# Fitting a nanobody to the PRC barrel of RimM

A tryptophan in a loop, accompanied by tyrosines and small hydrophobic side chains, is the landmark of this binding site. It belongs to the target, the PRC barrel domain of ribosome maturation factor RimM from Burkholderia thailandensis.

Target sequence: ADEFYWVDLIGLDVVNEAGVALGKVADMIDNGVHSIMRVEYPATGKDGRPTTGERLIPFVGVYVKAVEQAAGRIVVDWEADY

Starting nanobody (VHH): QVQLQESGGGLVQPGGSLRLSCAASGLTSSNYIWSWYRQAPGKERELVATTYSRKDVDQYADSVKGRFTISRDNAKNTVSLQMNSLKPEDTAVYYCNLETFDGSRYDNYWGQGTQVTVSS

In silico complex, binder last:
């Protein structure tokens, strides 16, 4: 089946179709329209210290191309600079 | 920020047609999702159709497939819903919805709704 529970998505790695790592699913957001993955990634702040970046990616079949639970990843049609 | 302006609702006989439009002002993101929703009295709001700014893939509720067509005009920041072969069960308030994605920012906008009444 193509349906997934939110708990099954938390912690999966998110990569795009070019193989670029976009981060890990930290949370799922539901505002009554679409489920949205909150994807966190390690980043560097202006002061050179480690910080956490964030991407919001709609969890819809148009952009989510595969959920590979055994591999621990979600493959998306999305870019790092979106 | 972004404001939505809906138009095109009205009263029509069964078998008739209407075209709904929704225009966004202030839209600056290139990643957005347009949807049309409808809500009939006493019922939950339901998704009618969805279109995506970056893909030529449109999605429809089963109840409207083949009768309704969603379309977008990126240059004018508008979405339309062409509704053909209207039935009494299509009677509802229709809402346009715009979701925008810009890095870590998500915004969700709703129009005020436009009444569509299909009655003989």

All structures and binding effects described here were computed, not measured. Residues are numbered sequentially along each chain, without an antibody numbering scheme. Each design was made from, and compared with, the best so far, called the reference, which was initially the starting nanobody.

## 1. Positions 97 and 104

With tyrosine in place of Asn97 and isoleucine in place of Ser104, the design scored far below the reference. The original CDR3 residues had rested against target Val33 and Glu54, respectively. The variant had no reliable modelled placement, so its contacts could not explain the loss.

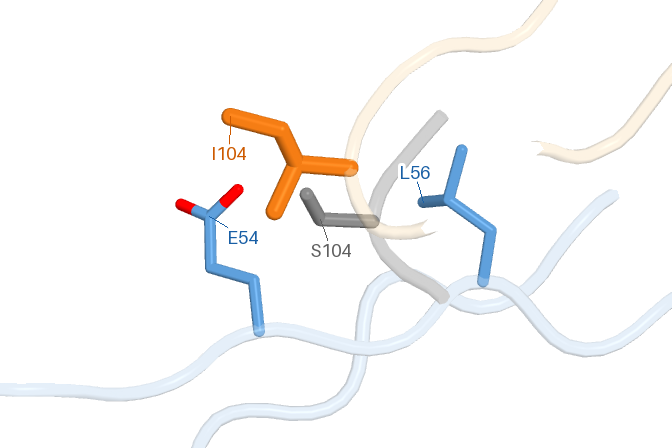
Isoleucine in place of binder Ser104 near target Glu54 and Leu56, with the old side chain gray, the new one orange and target residues blue. Here and below, any dashes link polar atoms that lie close in one sampled model; some don't hold up in repeat predictions, and the text doesn't count them.

## 2. Positions 59 and 101

Valine in place of Gln59 and isoleucine in place of Phe101 were predicted to weaken binding greatly. The phenylalanine had spanned target Ile36, Pro58 and Trp78, whereas isoleucine reached only Pro58. Position 59 lost just a glancing contact with target Val62, making the missing ring the likelier cause.

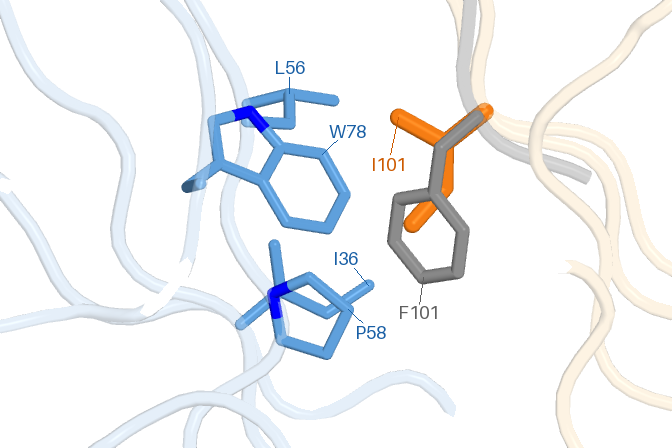
Isoleucine in place of binder Phe101, with target Ile36, Leu56, Pro58 and Trp78.

## 3. Positions 101 and 103

A design with histidine in place of Phe101 and threonine in place of Gly103 badly underperformed in silico. The smaller, more polar ring kept only target Pro58. Gly103 had formed backbone hydrogen bonds with target Leu56 and Tyr82, but threonine bonded only to the Tyr82 backbone. Either loss may have outweighed binder Tyr106's new contact with Leu56.

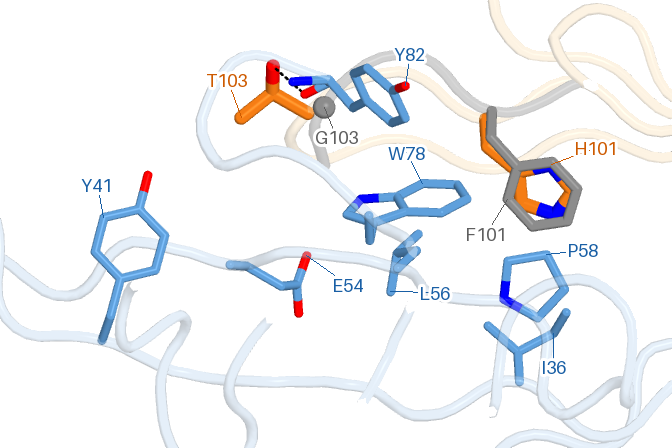
Histidine and threonine in place of binder Phe101 and Gly103, with target Ile36, Leu56, Pro58, Trp78 and Tyr82.

## 4. Positions 33 and 106

Arginine in place of Ile33 and glycine in place of Tyr106 were predicted to impair binding severely. Ile33 had lain against target His34 and Pro58, and Tyr106 against target Asn31 and Ile36. No dependable complex emerged, perhaps because a charge entered a hydrophobic contact while a large side chain disappeared.

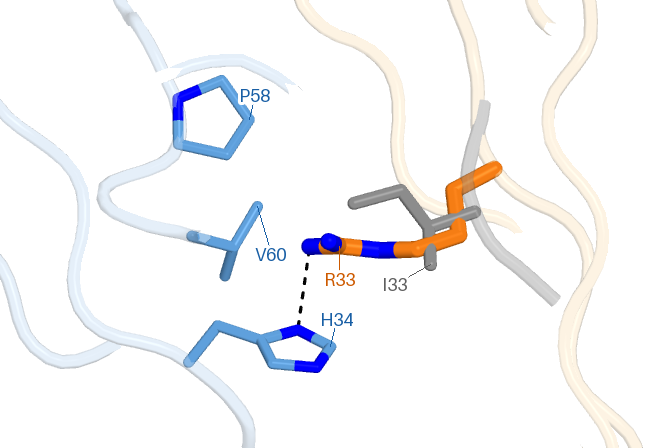
Arginine in place of binder Ile33, with target His34, Pro58 and Val60.

## 5. Positions 99 and 101

Combining histidine in place of Glu99 with isoleucine in place of Phe101 gave a design that scored far below the reference. Glu99 had contacted target Val33 and hydrogen-bonded to target His34. The variant's position was uncertain, so loss of that bond or of the Phe101 ring was only a possible explanation.

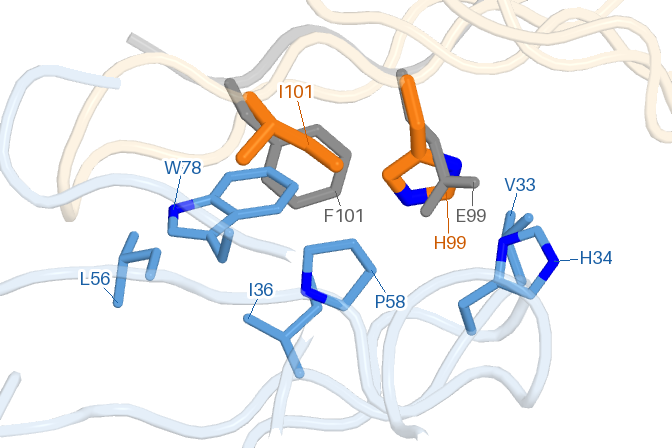
Histidine and isoleucine in place of binder Glu99 and Phe101, laid onto the earlier design's pose, with target Val33, His34, Ile36, Pro58 and Trp78.

## 6. Positions 31 and 57

Phenylalanine in place of binder Asn31 and isoleucine in place of Val57 were predicted to weaken binding sharply. The ring kept asparagine's contacts with target Trp78 and Tyr82 and added Tyr63, while position 57 stayed against target Val62. However, binder Arg54 stopped packing against Tyr82, and Gly103 lost its backbone bond to target Leu56. The added bulk may have disturbed the surrounding fit.

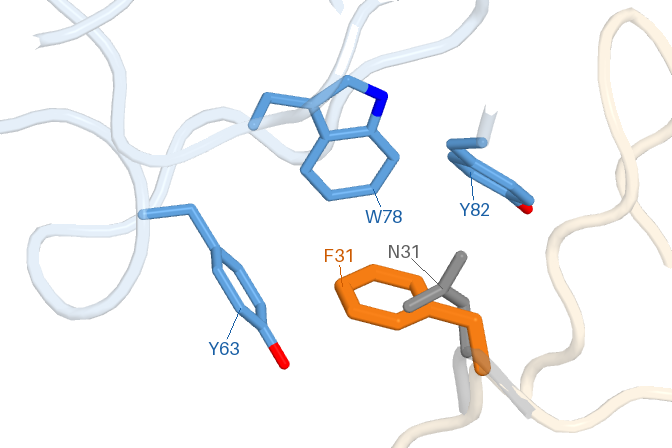
Phenylalanine in place of binder Asn31, with target Tyr63, Trp78 and Tyr82.

## 7. Positions 31 and 104

With leucine in place of binder Asn31 and tyrosine in place of Ser104, the nanobody greatly underperformed in silico. Leucine met target Trp78 and Tyr82, as asparagine had. Tyrosine merely grazed target Glu54 and Leu56, where serine had sat against Glu54. These modest differences did not explain so large a drop.

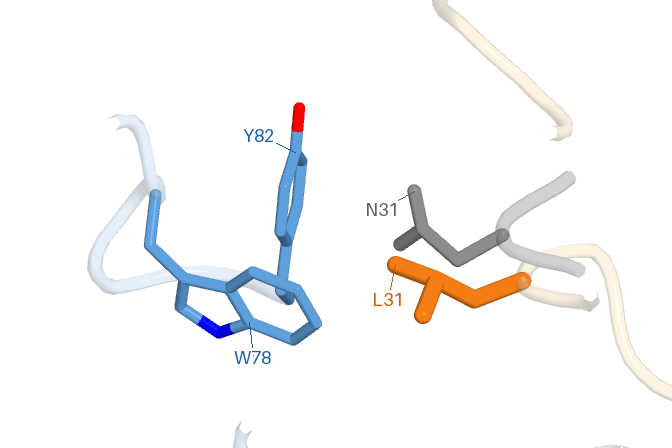
Leucine in place of binder Asn31, with target Trp78 and Tyr82.

## 8. Positions 31 and 101

The design with serine in place of binder Asn31 and tyrosine in place of Phe101 scored below the reference. The shorter serine scarcely reached target Trp78 and Tyr82. Tyrosine preserved phenylalanine's contacts and added target Leu56. Thinner packing at position 31 or a hydroxyl in a hydrophobic patch could have been responsible.

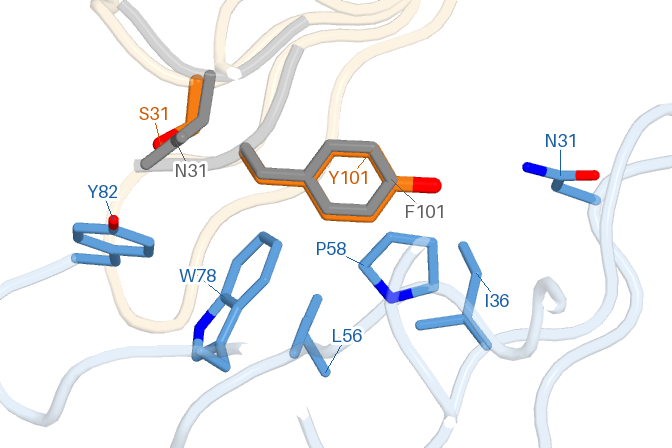
Tyrosine and serine in place of binder Phe101 and Asn31, with target Ile36, Leu56, Pro58, Trp78 and Tyr82.

## 9. Positions 99 and 104

Methionine in place of Glu99 and phenylalanine in place of Ser104 were predicted to impair binding greatly. Methionine could not reproduce glutamate's hydrogen bond to target His34, and phenylalanine was much larger than the serine beside target Glu54. Without a trustworthy pose, both explanations remained tentative.

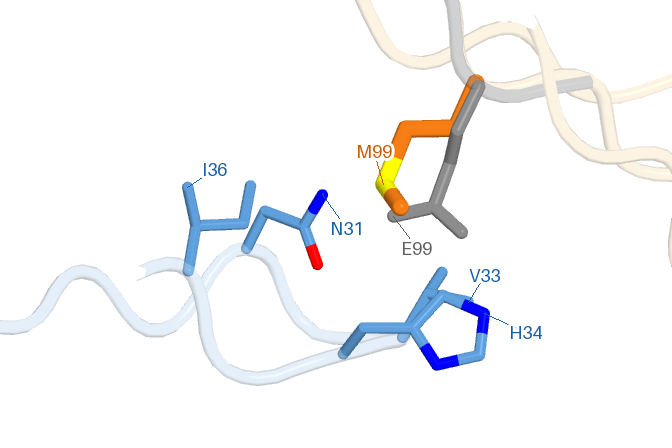
Methionine in place of binder Glu99, with target Asn31, Val33, His34 and Ile36.

## 10. Positions 52 and 104

With histidine in place of Tyr52 and glycine in place of Ser104, the design scored far below the reference. Tyr52 had covered target Val60, Val62 and Tyr63, but the nanobody shifted, and histidine met Tyr63, Trp78 and Tyr82. Glycine only brushed target Glu54 and Leu56. Binder Lys55 gained a salt bridge to target Glu79 but left Val62, suggesting that the valine-bearing loop had helped set the pose.

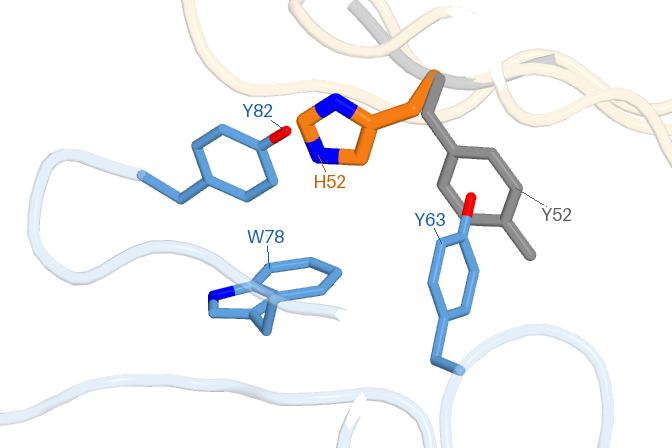
Histidine in place of binder Tyr52, with the old binder laid onto the new pose beside target Tyr63, Trp78 and Tyr82.

## 11. Positions 102 and 106

Arginine in place of Asp102 and histidine in place of Tyr106 were predicted to improve binding, and this design became the reference. Histidine kept the contact with target Ile36 and turned packing against target Asn31 into a hydrogen bond. Binder Asn108 gained a bond to that asparagine's backbone, and Phe101 reached target Leu56. Position 102 still only skimmed target Tyr82, although its charge reversal may also have contributed.

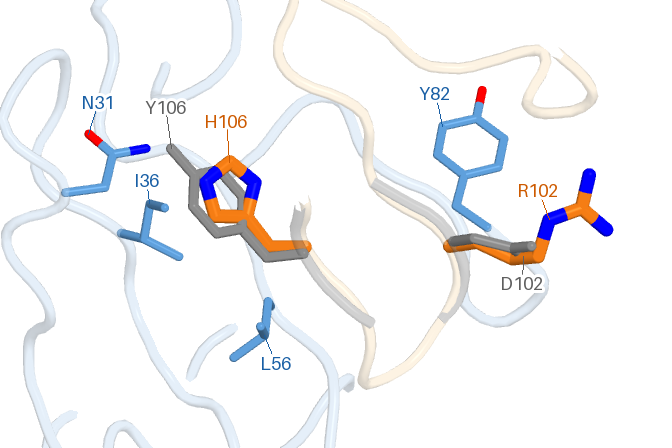
Histidine and arginine in place of binder Tyr106 and Asp102, with target Asn31, Ile36, Leu56 and Tyr82.

## 12. Positions 103 and 108

A design with proline in place of Gly103 and arginine in place of Asn108 heavily underperformed in silico. Arginine kept the bond to the backbone of target Asn31. Proline, which has no backbone NH, touched target Tyr82 but lost glycine's backbone bonds to it and to Leu56. That probably outweighed new hydrogen bonding between binder Ser104 and target Glu54.

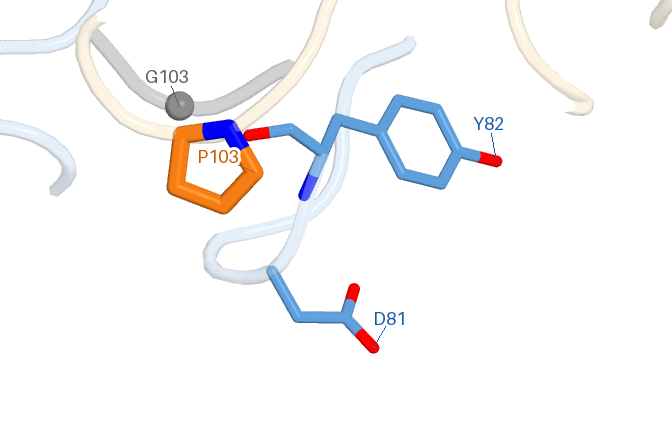
Proline in place of binder Gly103, with target Asp81 and Tyr82.

## 13. Positions 31 and 106

Isoleucine in place of binder Asn31 and glutamine in place of His106 were predicted to strengthen binding, and both were carried forward. In the reference, the asparagine had packed only against target Trp78. Isoleucine covered Tyr82 too, plausibly suiting these aromatic faces. Glutamine kept the hydrogen bond to target Asn31 and packed against it and Leu56 instead of Ile36. Binder Ile33 and Ser53 also engaged target Tyr63.

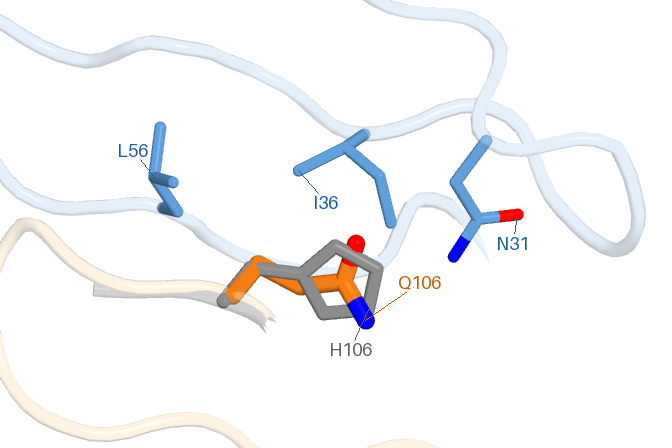
Glutamine in place of binder His106, with target Asn31, Ile36 and Leu56.

## 14. Positions 30 and 97

With proline in place of Ser30 and leucine in place of Asn97, the design outperformed the reference in silico and replaced it. Serine had made no lasting contact, whereas proline rested on target Tyr82. Leucine settled against target Val33, which the reference's asparagine had hardly reached. Binder Ile31 also gained target Tyr63. Better hydrophobic coverage probably helped, though neither substitution was tested alone.

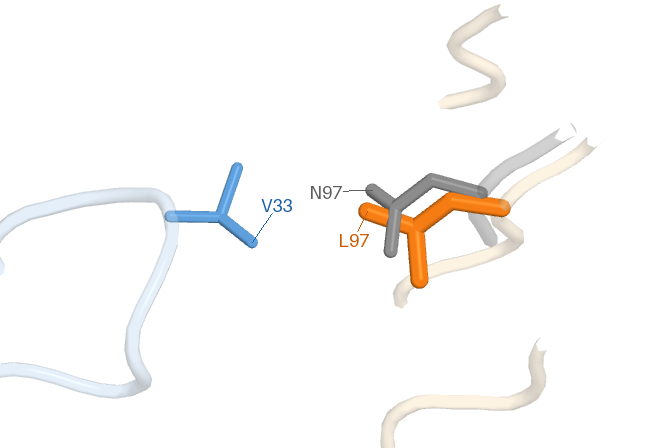
Leucine in place of binder Asn97, with target Val33.

## 15. Positions 52 and 53

Isoleucine in place of Tyr52 and leucine in place of Ser53 were predicted to weaken binding greatly. Isoleucine retained target Val62 and Tyr63 and added Val60, but leucine lost serine's hydrogen bonding to Tyr63. Binder Lys55 also lost its bond to the Val62 backbone. Extra hydrophobic surface apparently could not replace these polar links.

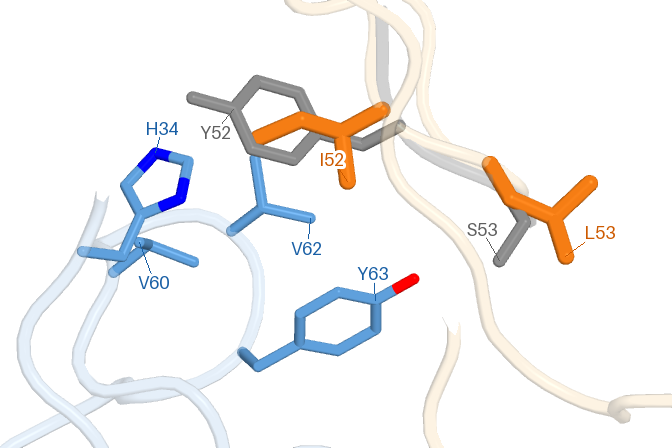
Isoleucine and leucine in place of binder Tyr52 and Ser53, with target His34, Val60, Val62 and Tyr63.

## 16. Positions 33 and 52

The design with valine in place of both Ile33 and Tyr52 scored far below the reference. Position 52 still met target Val62 and Tyr63, but the shortened residue 33 lost target His34 and Pro58 and only grazed Tyr63. Binder Pro30, Ser53 and Lys55 also lost interactions, suggesting that smaller side chains loosened the wider interface.

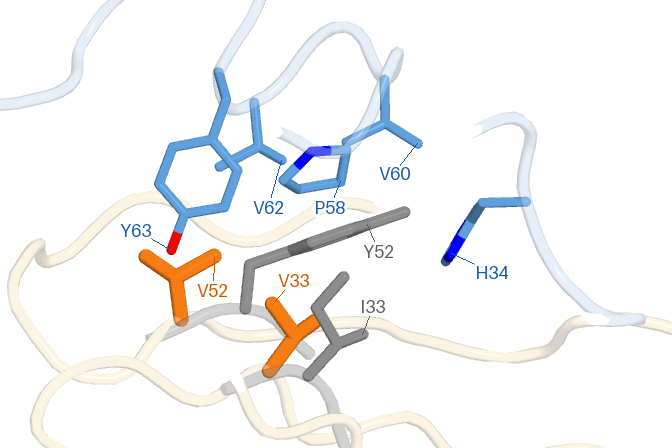
Valine in place of binder Tyr52 and Ile33, with target His34, Pro58, Val60, Val62 and Tyr63.

## What the target wants from a binder

Design 14 was the best overall, scoring far above the start with a confidently predicted interface. It carried the new residues Pro30, Ile31, Leu97, Arg102 and Gln106.

Final sequence: QVQLQESGGGLVQPGGSLRLSCAASGLTSPIYIWSWYRQAPGKERELVATTYSRKDVDQYADSVKGRFTISRDNAKNTVSLQMNSLKPEDTAVYYCLLETFRGSRQDNYWGQGTQVTVSS

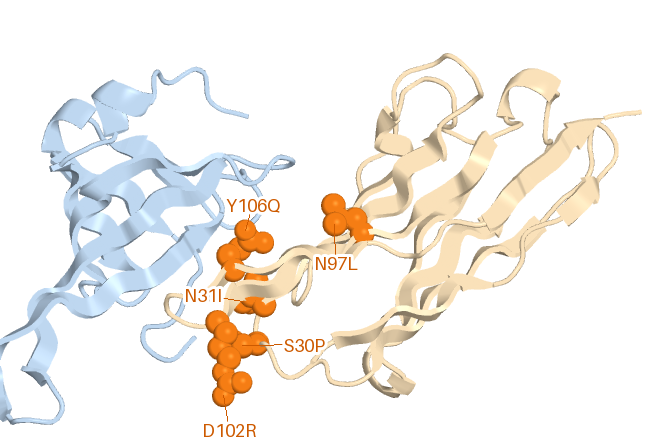
The final complex, with the target pale blue, the binder pale orange and side chains that differ from the start as orange spheres.

The predictions favored well-fitted hydrophobic side chains: binder Pro30 and Ile31 against the target's aromatic cluster, Ile33 against His34, Pro58 and Tyr63, and Leu97 against Val33. They also favored aromatic rings, with binder Phe101 across target Ile36, Pro58 and Trp78, and binder Tyr52 on target Val62 and Tyr63.

Around this packing, they favored polar partners: binder Glu99, Gln106 and Asn108 for target Asn31, Glu99 also for His34, Ser53 for Tyr63, Arg54 for Tyr82, and Lys55 for Asp77. Glycine at binder position 103 allowed backbone pairing with target Leu56 and Tyr82.

Because substitutions came in pairs, individual preferences remained inferences. On that basis, the predictions argued against shrinking binder Ile33, Tyr52 or Phe101, replacing Gly103 or Ser104, putting bulky rings at 31 or 97, and trading the hydrogen bonds of Ser53 or Glu99 for hydrophobic surface.